# Nanobody variants against a secretion system C-terminal sorting domain-containing protein

Target sequence: MKEVTLLFLTIFAVLQSFAQNPDPELFKTWNLYKMEFDFGGPLYIEDIDPPIHPTLTIFEDLSFEGYGACNSFSGNFLYDEILDKLRPYNYSDTTEDCETEFHDDFELYYFEYFSLNQAHFYGIEISSSDNLQHLYFGQGQLGYWLDFIAGEPLSIKDNNSEKFKLYPNPASDQLFIKSEDAQIIKTIVYSVSGKRIMDIVPANESINIAVLAKGMYFLEITTSEGKSVEKFIKK

Starting nanobody (VHH) sequence: QLQLVESGGGLVQAGGSMRLSCAASRNIDNYIFGWHRQAPGKQRELVAKIANVKGKYADSVKGRFTISRDNTKNTVYLQMNSLKVEDTAVYYCAARTYGDTDWYWGQGTQVTVSS

Predicted complex (target, then binder):
Amino acid sequence: MKEVTLLFLTIFAVLQSFAQNPDPELFKTWNLYKMEFDFGGPLYIEDIDPPIHPTLTIFEDLSFEGYGACNSFSGNFLYDEILDKLRPYNYSDTTEDCETEFHDDFELYYFEYFSLNQAHFYGIEISSSDNLQHLYFGQGQLGYWLDFIAGEPLSIKDNNSEKFKLYPNPASDQLFIKSEDAQIIKTIVYSVSGKRIMDIVPANESINIAVLAKGMYFLEITTSEGKSVEKFIKK
Amino acid sequence: QLQLVESGGGLVQAGGSMRLSCAASRNIDNYIFGWHRQAPGKQRELVAKIANVKGKYADSVKGRFTISRDNTKNTVYLQMNSLKVEDTAVYYCAARTYGDTDWYWGQGTQVTVSS
Repeated sequence: MKEVTLLFLTIFAVLQSFAQNPDPELFKTWNLYKMEFDFGGPLYIEDIDPPIHPTLTIFEDLSFEGYGACNSFSGNFLYDEILDKLRPYNYSDTTEDCETEFHDDFELYYFEYFSLNQAHFYGIEISSSDNLQHLYFGQGQLGYWLDFIAGEPLSIKDNNSEKFKLYPNPASDQLFIKSEDAQIIKTIVYSVSGKRIMDIVPANESINIAVLAKGMYFLEITTSEGKSVEKFIKK
Repeated sequence: QLQLVESGGGLVQAGGSMRLSCAASRNIDNYIFGWHRQAPGKQRELVAKIANVKGKYADSVKGRFTISRDNTKNTVYLQMNSLKVEDTAVYYCAARTYGDTDWYWGQGTQVTVSS
């Protein structure tokens, strides 16, 4: 009797622990880096002119606050323990006209993630491409999601594609690296999850990627002058 | 190319309601839609615009007008309540893709609000 009751309570406690709380790394201020759409290429926040610095702050009580281009928003998340999703409710925002129509349009798309009664997937990882913590938030299986960075502003993507051009992109078997001014010492291919896939010293300014599965990858290029990261698509 | 046809305009008493429709000639999933209006002797002005669900409104119509869309019907709506004489204008449906600076325009529909 007592032994069975104790075992039952222990099992119940363990089950509760597995399905209990969102990732504690969630509770911070996040800087929006990128917005993905199913109908086009990504919108990188750094490409928006005039510049904006959109944010999302998530608190331990699952309240949230955010900023877009000229308006702010707030609300609460309900955590779905079974599906590991966040559902917004009690949404409120300000409704000022922003400096440009493009800023207004950005806010329409960005704020929808928090104003609709829709549970979102989320994931937190350190990306190997920039060594920064990312929050992915949205409906990734439908092609809609937000990519946030914690920590330093988006200046860490020191990408000058004018100096290093990857071609063809998408690529099948070979990926060529055109370098105008710097000698390439080595390259490293990373998956989108940050896994180191291949270390290669390029021969004749190319690397063999035939073994890679279809998808997106990052190429870290090391020269005598520093490191750069470039994106490519394996087809 | 994308064609937009407005309907639902006409004469209405002040304080009344009216709903405008805009039928699009193709799938509208990747378009931002707007309603603009031009009163006699004035410049065309944005009244409302909509991305997927969320709308944004000119101050003069906030709380009275509602923009919505139904992508299964390729149609955008403007519900106008508590109409004022100052709302008298030609109303134009407009569309553009995100990041585009220029609108595609419909032919317009007259709305006249009488006192």

The site on the target centers on a helical stretch from Glu101 to Ser115, where acidic side chains mix with aromatic and aliphatic ones. Neighboring strands contribute Phe37 and Leu43, and a loop carries Asp93, Glu96 and Asp97.

All structures and outcomes here are computed predictions, and none is a laboratory measurement. Residues are numbered sequentially along each chain, not by an antibody scheme. Every change is in the binder, and each mutant is built on and compared with the current lead, initially the starting design.

## 1. Tyr98 to Phe

With Tyr98 changed to Phe, predicted affinity for the target improves greatly. Either ring at this CDR3 position nestles among the target's Phe37, Leu43, Phe102, Asp105, Phe106 and Tyr109. The pocket is mostly hydrophobic, so removing the hydroxyl probably spares the cost of burying a polar group. The binder's Arg96 also settles against target Glu101. This mutant becomes the current lead.

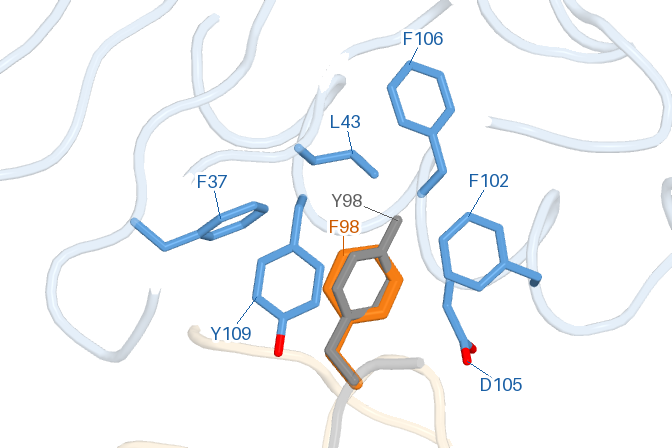
Tyr98 (gray, the old side chain) to Phe (orange, the new one), with target residues including Phe37, Phe102 and Phe106 in blue. Throughout, dashed lines are the polar contacts of just the one model drawn; the description keeps to bonds found in a majority of the models.

## 2. Asn52 to Pro

Asn52 to Pro leaves predicted affinity sharply diminished versus the current lead. In CDR2, Asn52 hydrogen-bonds to target Glu112 through its backbone and its side chain. Proline rests against target Tyr109 and Glu112 but has no hydrogen to donate, which likely explains the loss.

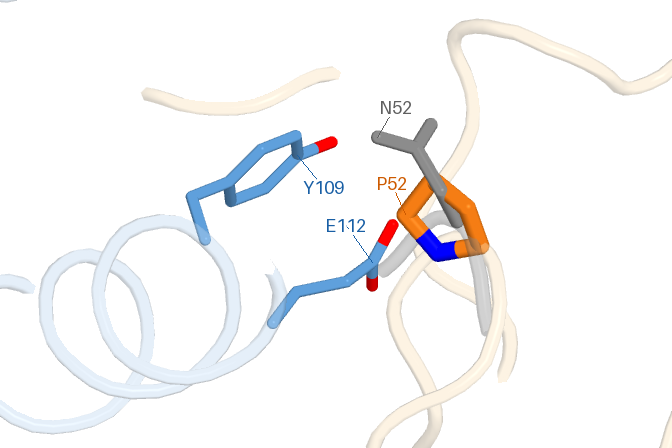
Asn52 to Pro, beside target Tyr109 and Glu112.

## 3. Asn52 to Ser, Val53 to Ile and Lys56 to Phe

The mutant combining Asn52 to Ser, Val53 to Ile and Lys56 to Phe is expected to bind far less tightly than the current lead. In the lead, Asn52 and Val53 hydrogen-bond to target Glu112, while Lys56 pairs with target Asp97 and bonds to the Glu96 backbone. The mutant cannot be placed reliably, so its contacts are unknown. Losing a positive charge beside the acidic loop is one plausible cause.

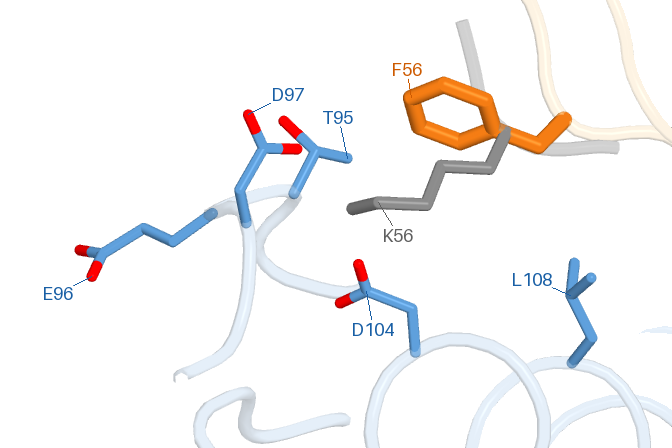
Lys56 to Phe, with target Glu96, Asp97 and Asp104.

## 4. Asp29 to Leu and Asn52 to Ser

Together, Asp29 to Leu and Asn52 to Ser are predicted to be strongly detrimental to binding. Asp29 in CDR1 has no stable partner, and leucine only grazes target Asp38 and Phe39. Ser52 keeps a side-chain hydrogen bond to target Glu112 but loses asparagine's backbone bond and close fit. The framework's Lys62 also loses its bond to the backbone of target Thr95. A looser hold on Glu112 may be responsible, though neither change is tested alone.

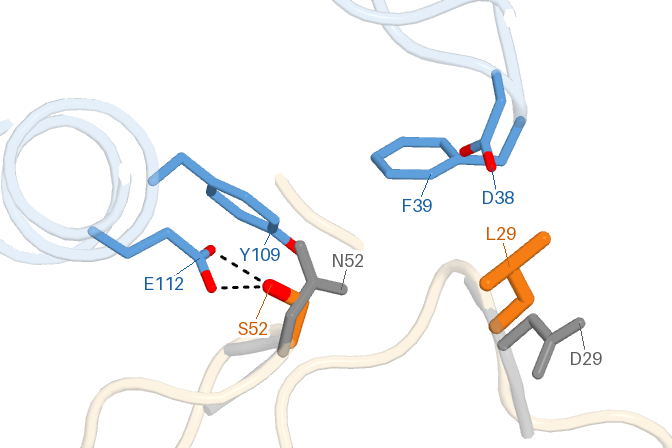
Asn52 to Ser and Asp29 to Leu, with target Asp38, Phe39, Tyr109 and Glu112.

## 5. Lys54 to Leu, Lys56 to Leu and Arg96 to Ser

Changing Lys54 to Leu, Lys56 to Leu and Arg96 to Ser renders the binder much less potent in the prediction. The original residues form salt bridges with the target: Lys54 with Asp93, Lys56 with Asp97, and Arg96 with Glu101 and Asp105. The mutant docks differently, with Leu54 against target Phe102, Asp105 and Tyr109, Leu56 against target Phe37, Phe39 and Gly40, and Ser96 unengaged. The shift suggests that these charges help orient the nanobody.

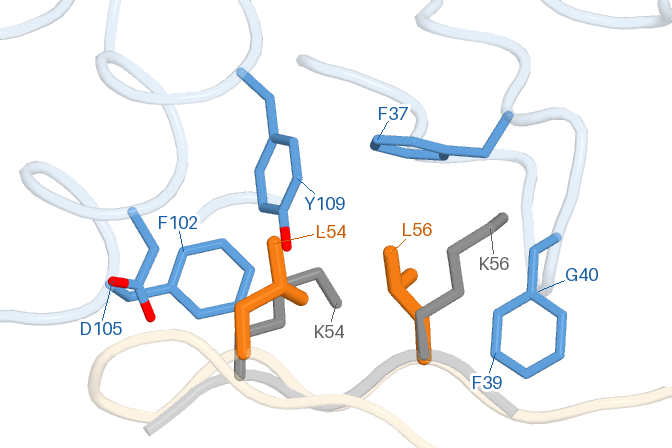
Lys54 to Leu and Lys56 to Leu, with the old binder laid onto the new pose near target Phe37, Phe39, Phe102 and Tyr109.

## 6. Ile32 to Val, Ala51 to Gly and Lys54 to Leu

Ile32 to Val, Ala51 to Gly and Lys54 to Leu are computed to leave the nanobody far less able to bind. Val32 in CDR1 preserves contact with target Asp105 and Tyr109, but Gly51 scarcely reaches target Leu108 and Tyr109. Leu54 touches only target Phe111, giving up the Asp93 salt bridge, and binder residues 52 to 54 lose their backbone bonds to target Glu112. New salt bridges, from Lys49 to target Asp104 and Lys56 to target Glu107, apparently do not compensate.

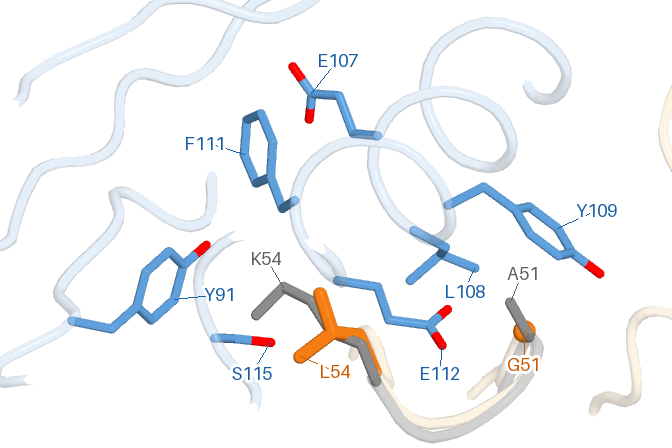
Lys54 to Leu and Ala51 to Gly, with target Leu108, Tyr109, Phe111 and Glu112.

## 7. Phe33 to Met and Val53 to Thr

With Phe33 changed to Met and Val53 to Thr, modelled affinity improves. Thr53 keeps the backbone bond to target Glu112 and trades valine's contact with target Leu116 for a hydroxyl bond to that glutamate, while Lys54 loses its backbone bond there. Neither residue at binder position 33 steadily touches the target. The gain could reflect the new bond or an indirect effect of Met33. Both changes carry forward into the current lead.

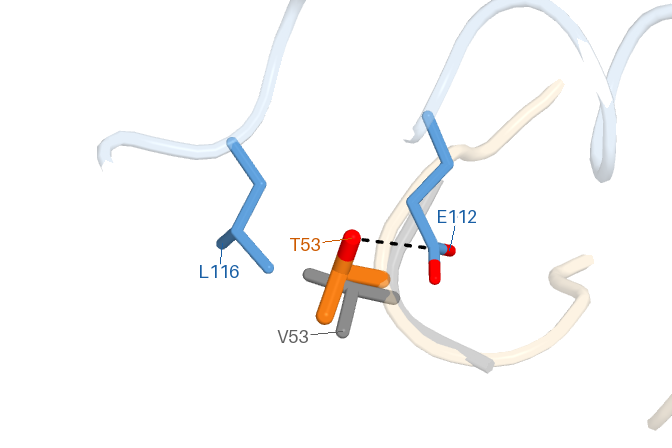
Val53 to Thr, beside target Glu112 and Leu116.

## 8. Asn30 to Asp, Thr53 to Val and Arg96 to Lys

After Asn30 to Asp, Thr53 to Val and Arg96 to Lys, predicted affinity stays about level with the current lead. Lys96 preserves the salt bridges to target Glu101 and Asp105, and Val53 exchanges the hydroxyl bond for contact with target Leu116. Asp30 still meets target Phe39 but brings a like charge near Asp38. Added hydrogen bonds, from the Lys54 backbone to target Glu112 and from binder Trp103 to target Glu101, may offset that repulsion. The lead is unchanged.

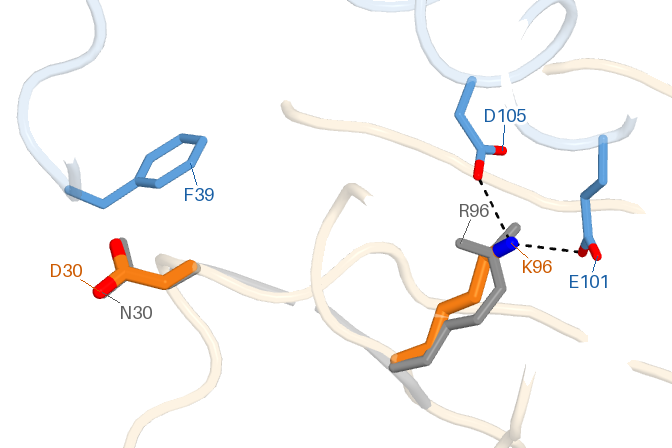
Arg96 to Lys and Asn30 to Asp, with target Phe39, Glu101 and Asp105.

## 9. Ile32 to Thr and Arg96 to Gln

The mutant with Ile32 to Thr and Arg96 to Gln is expected to bind much less tightly than the current lead. No dependable pose emerges, so only the old contacts offer clues. Threonine puts a smaller, polar group where Ile32 leans on target Asp105 and Tyr109, and neutral glutamine cannot form salt bridges with target Glu101 and Asp105. Either could contribute.

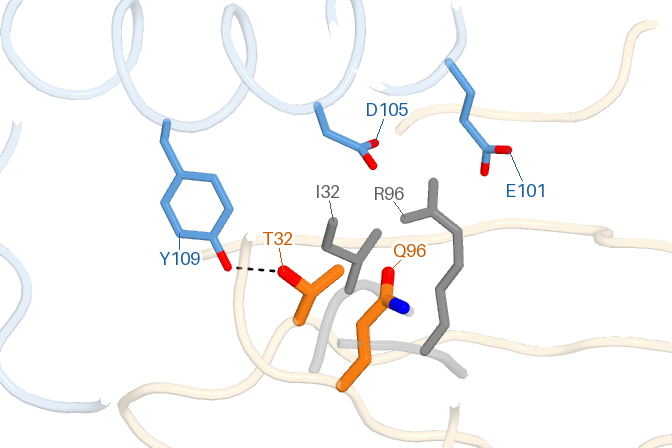
Ile32 to Thr and Arg96 to Gln, with target Glu101, Asp105 and Tyr109.

## 10. Lys54 to Trp, Lys56 to Arg and Phe98 to Val

Lys54 to Trp, Lys56 to Arg and Phe98 to Val are jointly predicted to be highly detrimental to binding. The mutant's placement is uncertain. Arg56 conserves charge, but bulky Trp54 cannot replace the salt bridge to target Asp93, and Val98 is probably too small for the aromatic pocket. Their separate effects are unresolved.

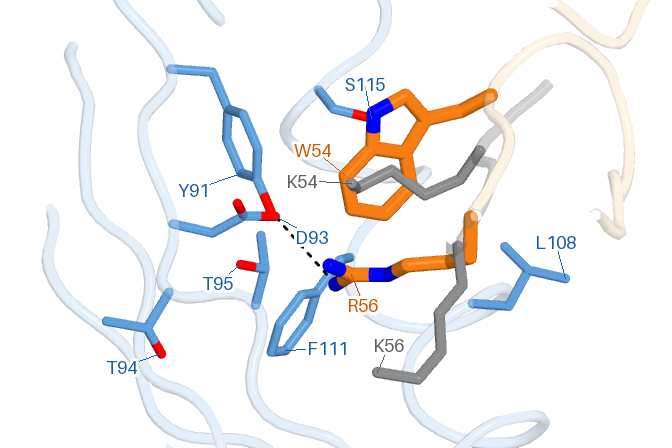
Lys54 to Trp and Lys56 to Arg, with target Tyr91, Asp93, Leu108 and Phe111.

## 11. Ala51 to Gly

Ala51 to Gly renders the binder far less potent, as modelled. Alanine's methyl group fits against target Leu108 and Tyr109, which glycine only brushes. The resulting gap, perhaps with a more flexible CDR2, likely accounts for the drop. This change may therefore also contribute to the outcome of mutant 6.

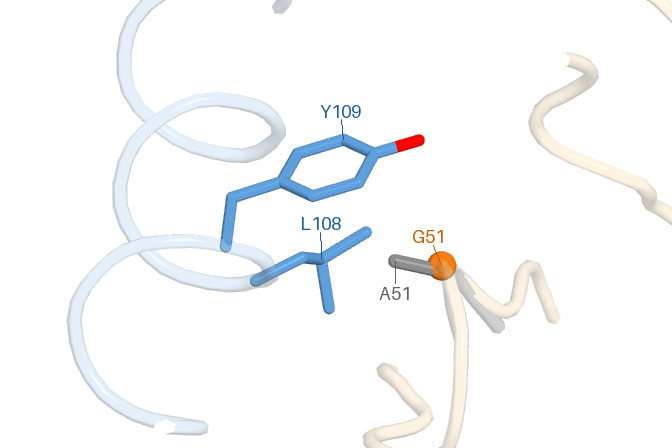
Ala51 to Gly, beside target Leu108 and Tyr109.

## 12. Lys49 to Tyr

Lys49 to Tyr is predicted to leave the nanobody much less able to bind. Tyrosine maintains this CDR2 position's contact with target Leu108 but forfeits the salt bridges to Glu101 and Asp105. The binder's Lys54, Lys56 and Lys62 also shed contacts with target Tyr91, Asp97 and Thr95, respectively. A positive charge facing the acidic helix appears important here.

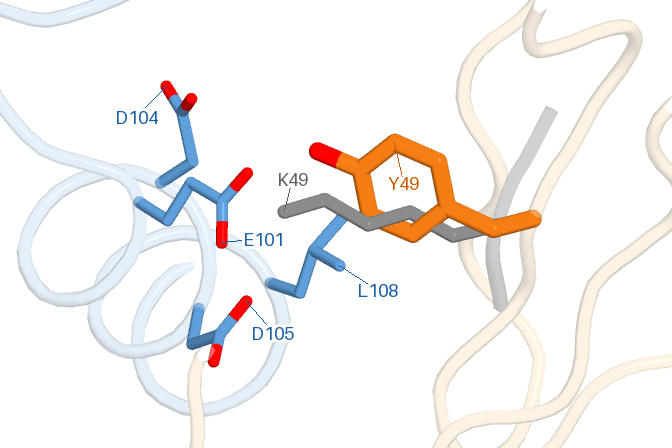
Lys49 to Tyr, with target Glu101, Asp104, Asp105 and Leu108.

## 13. Thr53 to Val, Arg96 to Lys and Thr97 to Arg

With Thr53 to Val, Arg96 to Lys and Thr97 to Arg, computed affinity improves. Val53 lies against target Glu112 and Leu116, Lys54 regains its backbone bond to Glu112, and Lys96 pairs with target Glu101 and Asp105, although Lys49 loses its bridge to Glu101. Arg97, like the threonine before it, makes no lasting contact.

Mutant 8 shares Val53 and Lys96 without a gain, so the contacts do not fully explain the result. Adding Arg97 and avoiding Asp30 both make the binder more positive, which may suit this acidic surface. This mutant becomes the current lead.

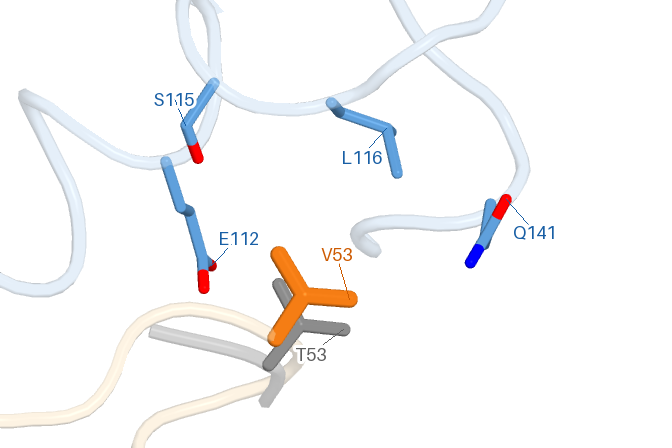
Thr53 to Val, with target Glu112, Ser115 and Leu116.

## 14. Asn30 to Ile, Lys49 to His and Lys96 to Tyr

Asn30 to Ile, Lys49 to His and Lys96 to Tyr leave predicted affinity greatly diminished versus the current lead. In the lead, Asn30 only skims target Phe39, whereas Lys49 pairs with target Asp105 and Lys96 with target Glu101 and Asp105. The mutant has no trustworthy pose, plausibly because tyrosine and a largely neutral histidine cannot replace those charges. The lead stands.

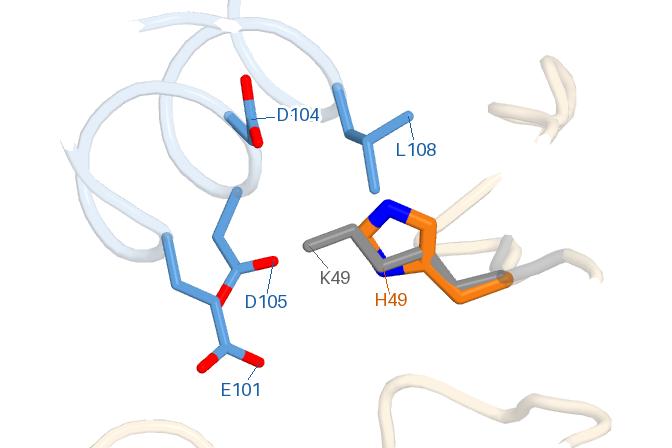
Lys49 to His, with the mutant laid onto the earlier design's pose near target Glu101, Asp104, Asp105 and Leu108.

## The resulting design

Mutant 13 is the best overall, with a confidently modelled interface and predicted binding far better than that of the start. It carries Phe33 to Met, Arg96 to Lys, Thr97 to Arg and Tyr98 to Phe, while position 53 returns to valine.

Final sequence: QLQLVESGGGLVQAGGSMRLSCAASRNIDNYIMGWHRQAPGKQRELVAKIANVKGKYADSVKGRFTISRDNTKNTVYLQMNSLKVEDTAVYYCAAKRFGDTDWYWGQGTQVTVSS

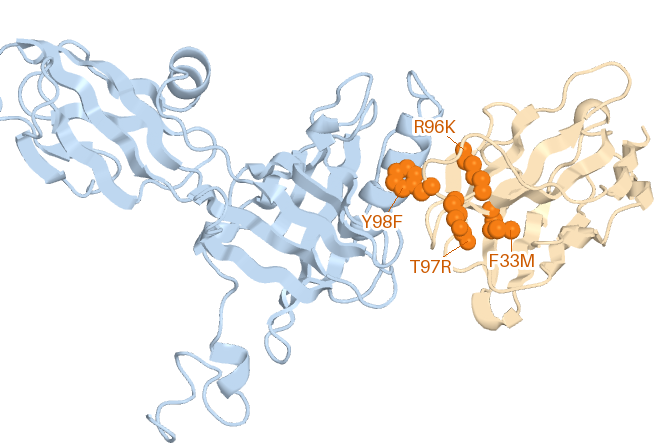
The whole final complex, with the target pale blue, the binder pale orange and side chains that differ from the start as orange spheres.

## What this target wants from a binder

The predictions favor well-fitted nonpolar contacts surrounded by positive charge. On the binder, Phe98 suits the hydrophobic pocket better than tyrosine, Ala51 supplies a methyl group against target Leu108 and Tyr109, and Ile32 covers target Asp105 and Tyr109. Lysines at binder positions 49, 54 and 56, with lysine or arginine at 96, meet the target's Asp93, Asp97, Glu101, Asp104 and Asp105. Asn52 and the adjoining CDR2 backbone donate hydrogen bonds to target Glu112, with either valine or threonine accepted at 53.

The clearest things to avoid, each tested alone, are proline at binder position 52, glycine at 51 and tyrosine at 49 or 98. Combined changes also argue, less specifically, against serine at 52, shrinking Ile32 or Phe98, and removing the positive charge at 54, 56 or 96.